The target is a MarR family winged helix-turn-helix transcriptional regulator from Alkaliphilus.

Target sequence: MTDEELAYLIQNFYFSFSIWMKSQFKNQIINGGNLTLTQFKVLYIINKLKICNMSQLSEMMEVSKGTMTTMLNKLVEDGYVVRSNSSKDRRTVFVELSEMGQDEVAILQEKLLMSVMNATEKLAVKEQREAYSVMEKLYEIFKDKTKK

Starting binder: MDKDYRELAKSLIDLYFIISKSKSGGKFLKELIEELKKDPDKISKAAKVLRFFARLFEKKSKQ

The two are predicted to dock like this:
């Protein structure tokens, strides 16, 4: 298997899952326009990092710092995110979830989790077992990269 | 068992939010491929699972 073939499989999985996730987000997870999927992604990343700076967020979100600032301004205004500055260097902006932001991420993450579990539960048990074995190995690779 | 199933579903969600179609996703994608290449057995198994989930979620998107 070539690197190009493996890259295609990873991208194809990501694309298919992204379409399905967007559908689930609209239909089951967020109603009434409280959060977009993109806003939830920002909150999810902040929750994973616990506290992070603007540069980390803009890089992970793959947007300019200006765009990230605009997105964060809305989330702060809506009460999901708290900003702070270093007393020593006011150029450094840290962000973390508010208590409301933490609660909202927990609720939405649980709904997403149930949706994924339901989708995978309806498949043949043999396919589920093999998939879970491999996903564990992929998760370990991902986990190692984030620790280093 | 229930905990393991739940944790695996969580890893799918984590991969979605971390893997990107743009520059940063391309960098992570290259790093993931390099790790998988260290063990050819991992590549074969990963390919099967990726094809399986691609078909699964493509089908679910039509429902």
């Amino acid at each position: 298997m070539t690197d190009e073939e493996l890259a295609y499989l990873i991208q194809n999985f990501y694309f298919s899952f992204s379409i399905w996730m967007k559908s689930q987000f609209k239909n089951q997870i967020i109603n009434g326009g409280n959060l977009t999927l993109t806003q939830f992604k920002v909150l999810y990343i902040i929750n994973k990092l616990k506290i992070c700076n603007m540069s980390q967020l803009s890089e992970m979100m793959e947007v300019s710092k200006g765009t990230m600032t605009t997105m964060l301004n809305k989330l702060v205004e809506d009460g999901y995110v708290v900003r702070s500055n270093s007393s020593k260097d006011r150029r450094t902006v840290f962000v973390e979830l508010s208590e409301m932001g933490q609660d909202e991420v927990a609720i939405l993450q649980e709904k997403l989790l149930m949706s994924v579990m339901n989708a995978t539960e309806k498949l043949a048990v043999k396919e589920q077992r093999e998939a879970y074995s491999v996903m564990e190995k992929l998760y370990e690779i991902f986990k190692d990269k984030t620790k280093k | 068992m229930d905990k393991d199933y739940r944790e695996l579903a969580k890893s799918l969600i984590d991969l979605y939010f971390i893997i990107s179609k743009s520059k940063s996703g391309g960098k992570f994608l290259k790093e993931l491929i390099e790790e998988l290449k260290k063990d050819p057995d991992k590549i074969s198994k990963a390919a099967k699972v990726l094809r399986f989930f691609a078909r699964l979620f493509e089908k679910k998107s039509k429902q």

All structures and binding effects here are model predictions, and experiments might show otherwise.

The first candidate carries Ile13Val, Ile43Leu and Lys48Leu, and its predicted grip is no tighter or looser than that of the starting binder, which remains the template, the best design so far. The shorter Val13 keeps target Tyr44 and Leu113 but loses Leu112 and Val116. Leu43 trades target Met1 for Leu6, and Leu48 finds no lasting partner.

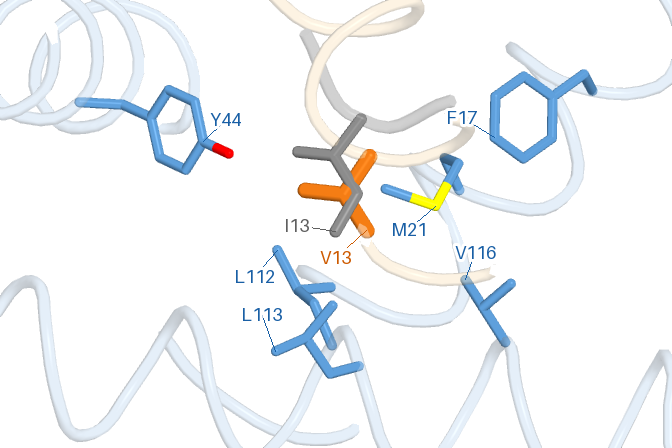
Ile13Val near target Tyr44, Leu112, Leu113 and Val116, with the old side chain gray, the new one orange and target residues blue. In every panel, a dashed line is a polar contact in that particular model; the text follows the consensus of the predictions, so the two can differ.

When Lys10Arg, Leu50Phe and Ala54Gly enter the template, predicted binding improves. Phe50 keeps leucine's contacts with target Leu9, Ile10 and Phe13 and also reaches Val134 and Met135. Arg10 only grazes the target, while Gly54 gives up close packing against target Asn12 and Phe13. An aromatic ring filling a hydrophobic pocket is the likeliest explanation, though no substitution is tested alone. This becomes the template.

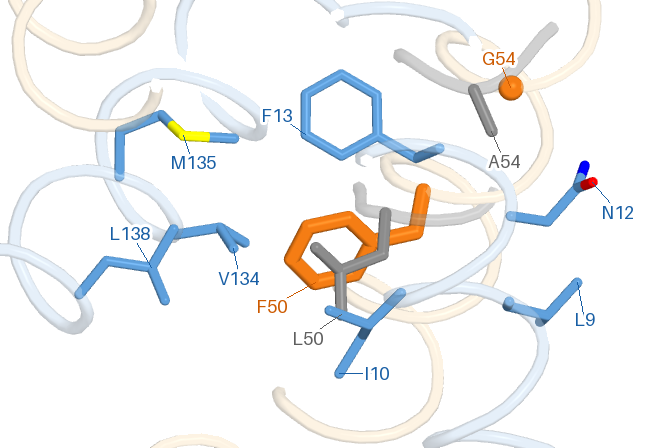
Leu50Phe and Ala54Gly among target Leu9, Ile10, Asn12, Phe13, Val134 and Met135.

With Arg10Glu, Lys42Pro and Ser61Thr, the modelled hold loosens, so the template stays. Glu10 rests against target Leu113, Thr61 keeps serine's partners Ile19 and Trp20, and Pro42 removes a like-charge encounter with target Lys137. These contacts do not explain the decline. Proline may disturb the third helix, and binder Tyr5 also loses its hydrogen bond to the backbone of target Met117.

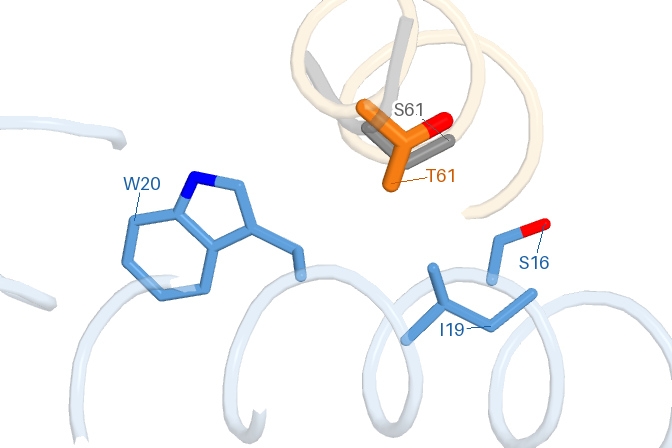
Ser61Thr beside target Ser16, Ile19 and Trp20.

Next comes Asp14Glu with Ser24Asp and Ile33Thr, whose computed binding is on par with the template's. Glu14 keeps the salt bridge to target Lys48 but exchanges a hydrogen bond with Tyr44 for packing on Tyr139. Asp24 loses a backbone hydrogen bond to target Glu62, and Thr33 retains Asp3 while releasing Leu6 and Ala7. These losses seem affordable, but nothing is carried forward.

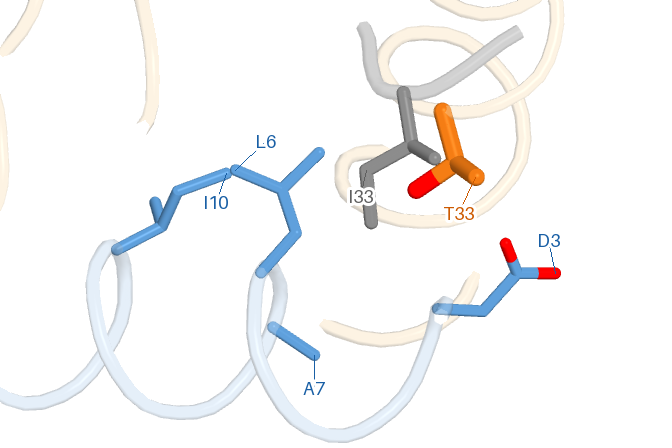
Ile33Thr near target Asp3, Leu6 and Ala7.

Taken together, Met1Glu, Arg10Gly and Lys37Asn appear binding-neutral in the prediction, and the template stands. Glu1 merely brushes target Gln128 and Arg129, and Asn37 replaces a salt bridge to target Asp3 with a hydrogen bond. Gly10 has no side chain, so its tolerance suggests that arginine contributed little to the earlier gain.

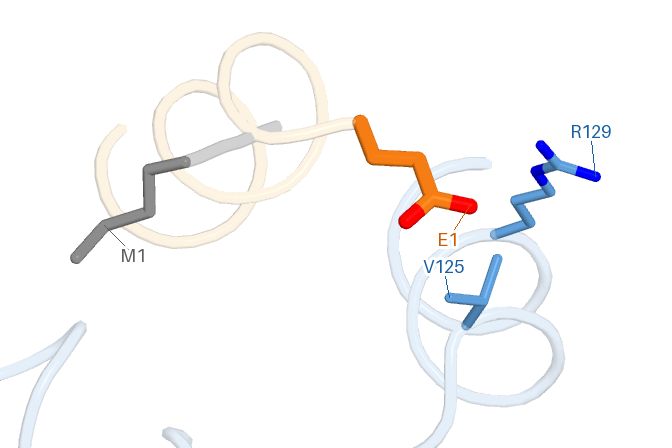
Met1Glu near target Val125 and Arg129, with the old binder laid onto the new pose.

A candidate carrying Leu29Trp, Glu31Thr and Ser61Glu underperforms the template in predicted binding and is set aside. The bulky Trp29 keeps target Ile10 but moves from Ala7 and Gln11 toward Tyr14 and Leu138. Thr31 touches target Ile141 in place of the Lys145 salt bridge, and Glu61 loses target Trp20. Poor fit at either 29 or 61 could be responsible.

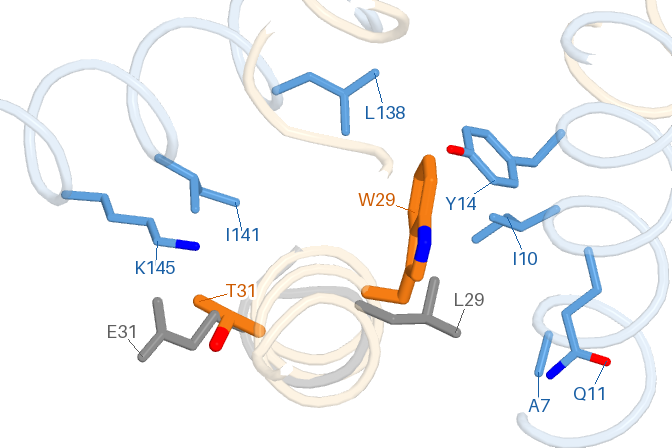
Leu29Trp and Glu31Thr among target Ala7, Ile10, Gln11, Tyr14, Leu138, Ile141 and Lys145.

With Ile18Phe, Glu31Gln and Glu34Asn, the expected grip is much as before, leaving the template in place. Phe18 adds target Ile45 and Met60 to Tyr44, Lys48 and Phe142. Asn34 removes a negative charge near target Asp3, while Gln31 gives up the bridge to target Lys145. Either the changes offset each other or these sites matter little.

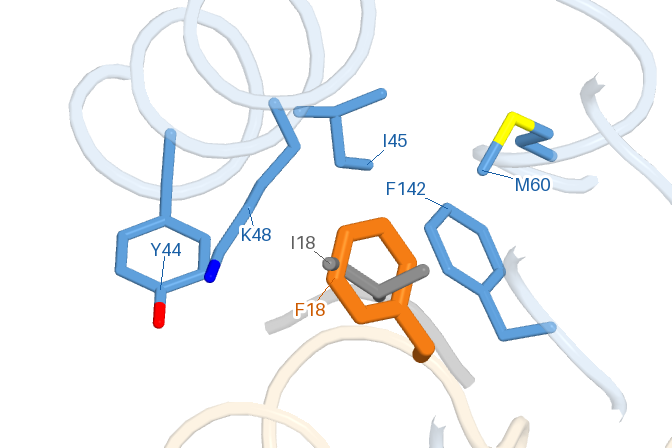
Ile18Phe among target Tyr44, Ile45, Lys48, Met60 and Phe142.

Introducing Ile33Arg, Lys42Arg and Phe57Leu greatly weakens predicted binding, and the candidate is dropped. Its placement on the target is too uncertain for new contacts to be read. In the template, Phe57 lies against target Phe13, Ser16, Phe17 and Trp20, a largely aromatic surface that leucine may fill poorly. Arg33 also puts a charge where isoleucine met target Leu6 and Ala7, so the cause remains open.

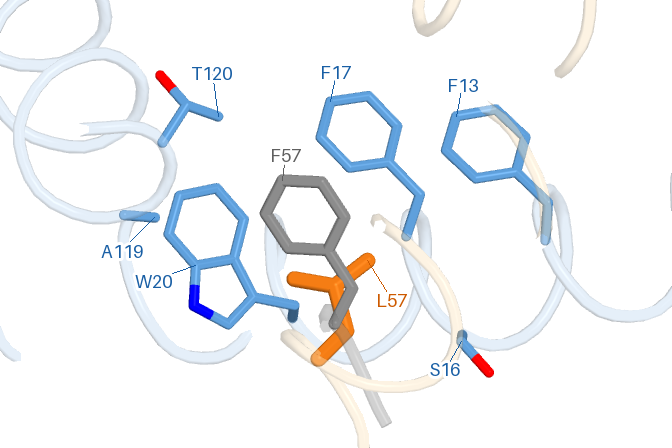
Phe57Leu with target Phe13, Ser16, Phe17 and Trp20.

With Lys23Ile, Phe50Asn and Phe52Tyr, the computed hold loosens sharply, and the template is kept. Asn50 retains only target Leu9, abandoning Ile10, Phe13, Val134 and Met135. Ile23 gains target Tyr14, and Tyr52 adds a hydrogen bond to target Glu130, but these evidently fall short. A small polar amide probably leaves the hydrophobic pocket underfilled.

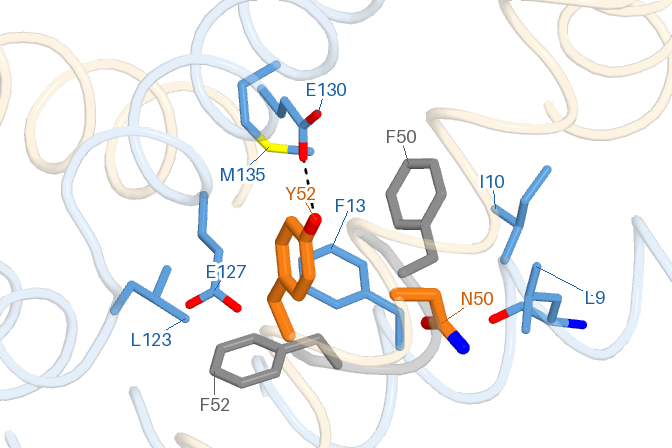
Phe50Asn and Phe52Tyr among target Leu9, Ile10, Phe13, Leu123, Glu130 and Met135.

For Ile33Thr, Phe53Val and Leu56Val, modelled binding is level with that of the template, which stays. Thr33 again keeps only target Asp3, and Val56 shifts from target Thr120 to Leu123. Val53 holds target Phe13 but loses Leu123, Ala131 and Met135. Binder Phe52 now reaches target Ala131, which may compensate for the smaller neighbor.

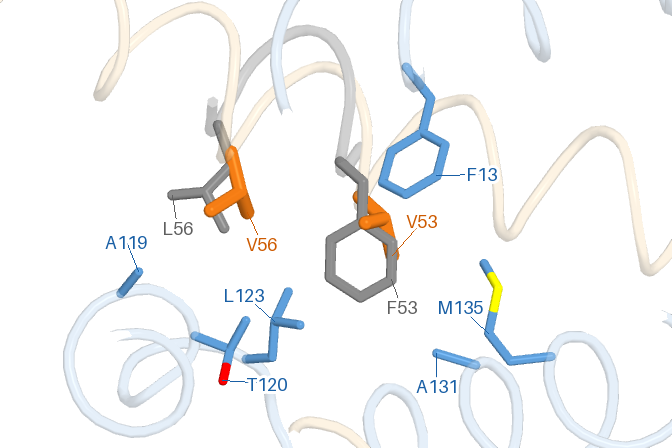
Phe53Val and Leu56Val near target Phe13, Thr120, Leu123, Ala131 and Met135.

As a group, Arg6His, Ile33Phe and Phe50Ile are predicted to disfavor binding and are not adopted. His6 loses the salt bridge to target Glu110 and the packing on Met117, while Phe33 adds target Ile10. Ile50 falls back to the contacts leucine had, missing target Val134 and Met135. Hydrophobicity without reach may be insufficient here, although the lost bridge could matter too.

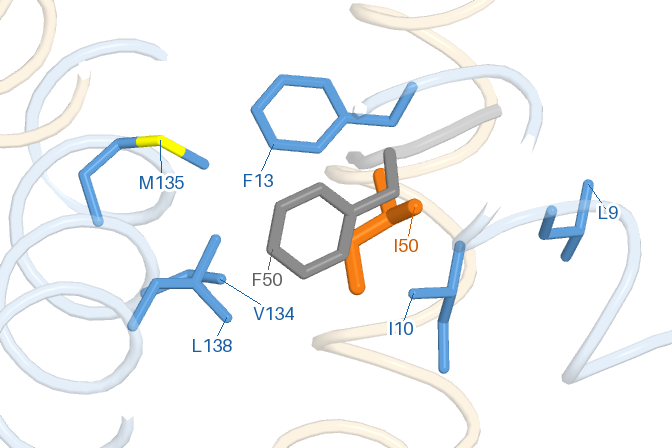
Phe50Ile among target Leu9, Ile10, Phe13, Val134 and Met135.

The binder carrying Glu7Asp, Leu29Val and Lys60Ala matches the template in predicted binding and does not replace it. Asp7 still meets target Tyr132, and Val29 keeps target Ala7 and Ile10 while losing Gln11. Ala60 leaves target Ala119 and hardly reaches Trp20. All three sites seem to accept shorter side chains.

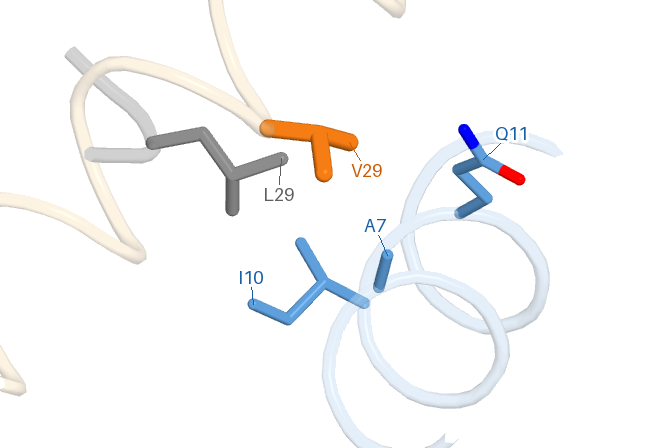
Leu29Val beside target Ala7, Ile10 and Gln11.

The Leu8Gln, Phe53Ser and Leu56Trp candidate has a far looser predicted grip and is discarded. Gln8 leaves target Ala131 and Tyr132 for Glu136, and binder Leu12 loses target Phe13 and Val116. Ser53 and Trp56 have the same partners as the tolerated valines, target Phe13 and Leu123 respectively. The difference may therefore lie in polar groups at 8 and 53, or in tryptophan's bulk.

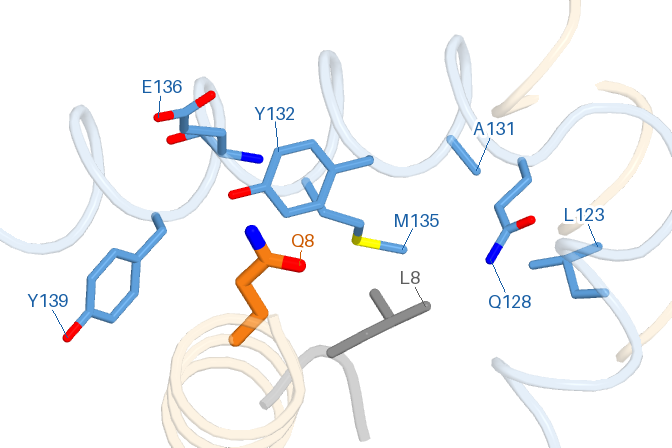
Leu8Gln near target Ala131, Tyr132 and Glu136.

When Ile18Gln, Ile19Leu and Ile43Tyr are introduced, computed binding improves. The old Ile43 only skimmed target Leu6, whereas Tyr43 packs against Met1 and Leu6 and hydrogen-bonds to Asp3 and the backbone of Thr2 and Asp3. A ring with a hydroxyl suits this mix of greasy and polar groups and plausibly drives the gain. Gln18 keeps only target Phe142, Leu19 moves from Phe142 to Tyr14, and binder Asp14 loses its bridge to target Lys48. All three substitutions pass into the new template.

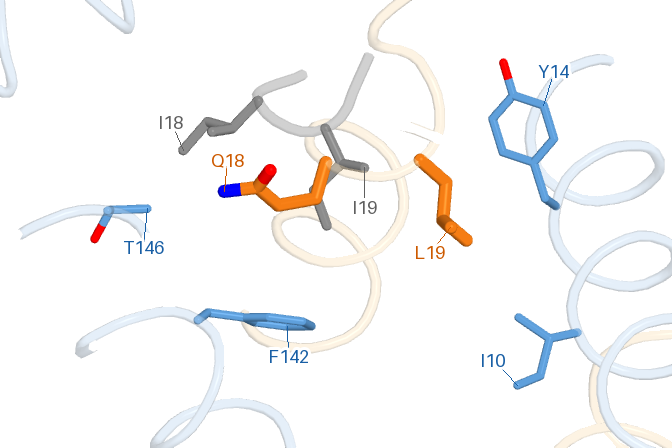
Ile18Gln and Ile19Leu near target Tyr14 and Phe142, with the old binder laid onto the new pose.

With Leu12Ile, Val49Ala and Phe57Met, the predicted hold loosens, and the template is unchanged. Ile12 exchanges target Val116 for Phe17 and Leu112, and Ala49 loses target Ala131. Met57 keeps target Ser16, Phe17 and Trp20 but loses Phe13 and Ala119. Like the leucine candidate, this suggests a preference for a ring at 57 without isolating it.

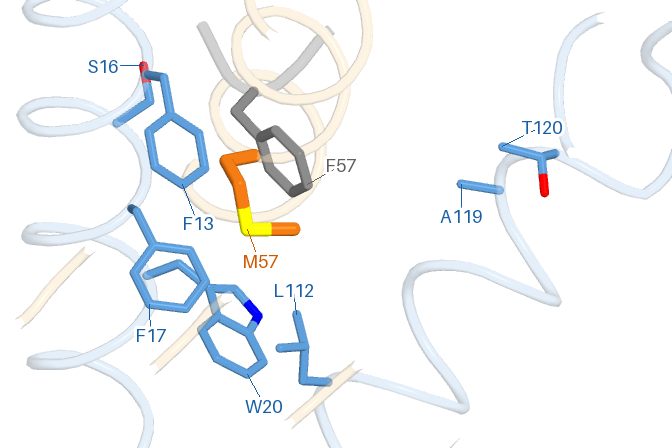
Phe57Met among target Phe13, Ser16, Phe17, Trp20 and Ala119.

Pairing Leu12Ile with Phe17Met and Ser22Gln gives expected binding on par with the template, which is retained. Ile12 now gains target Phe17 and loses Met135. Met17 keeps target Phe40 and Tyr44 but not Lys41, and Gln22 loses a backbone hydrogen bond to target Glu62. Since Ile12 is tolerated here, the previous decline more likely arose at 49 or 57.

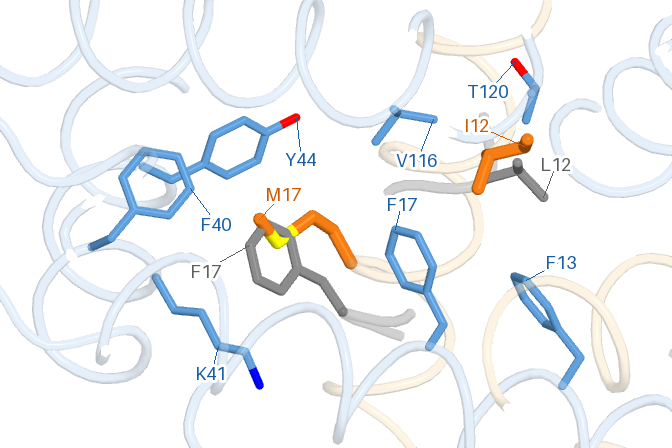
Leu12Ile and Phe17Met among target Phe13, Phe17, Phe40, Lys41, Tyr44 and Val116.

Together, Tyr16Phe, Gln18Ser and Phe50Trp appear to disfavor binding in the model and are not kept. Phe16, lacking the hydroxyl, loses target Leu37, and Ser18 scarcely reaches target Phe142. Trp50 keeps target Leu9, Ile10, Phe13 and Leu138 but loses Met135 despite its size, hinting that shape matters as well as bulk.

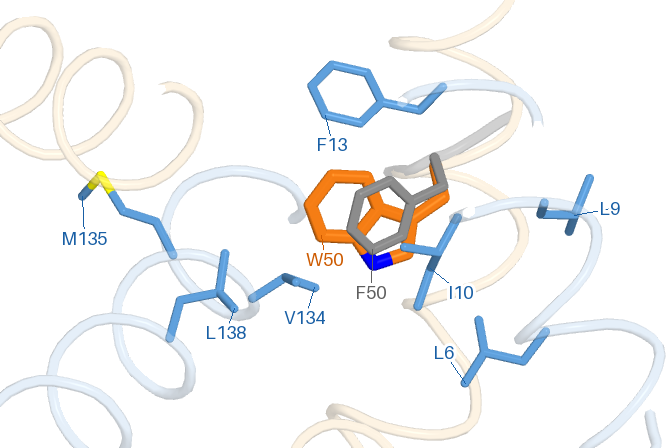
Phe50Trp among target Leu9, Ile10, Phe13, Met135 and Leu138.

The best design overall carries Lys10Arg, Ile18Gln, Ile19Leu, Ile43Tyr, Leu50Phe and Ala54Gly. It is predicted to bind far better than the starting binder, with a confidently modelled interface.

Final binder: MDKDYRELARSLIDLYFQLSKSKSGGKFLKELIEELKKDPDKYSKAAKVFRFFGRLFEKKSKQ

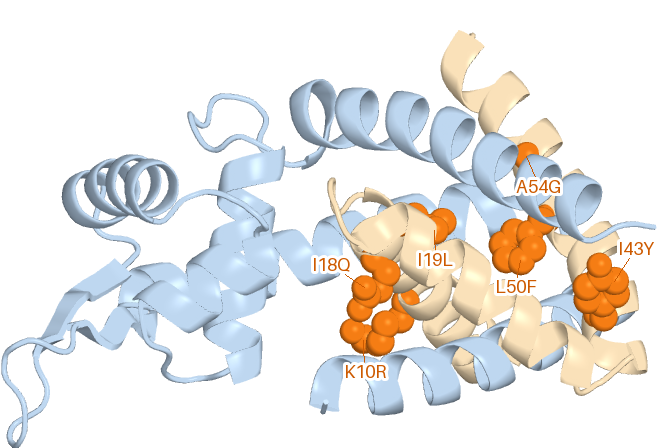
The whole final complex, with the target pale blue, the binder pale orange and side chains that differ from the start as orange spheres.

The predictions favor a hydrophobic core supplied by the binder's first and third helices, though each preference is inferred from grouped substitutions. Phenylalanine is favored at binder position 50, spanning target Leu9, Ile10, Phe13, Met135 and Leu138, and at 57, against target Phe13, Phe17 and Trp20. Tyrosine at 43 suits the target's N-terminus, offering both packing and hydrogen bonds. Binder positions 8, 12, 13, 17 and 53 are best kept nonpolar, with some freedom of size or shape at the last four. Binder Arg6, facing target Glu110, and Tyr16, reaching target Leu37, are worth retaining, while 10, 31, 34, 37 and 60 are more forgiving. The models argue against polar residues in the core, replacing the rings at 50 or 57, and, more tentatively, proline at 42, tryptophan at 29 or 56, or a larger residue at 61.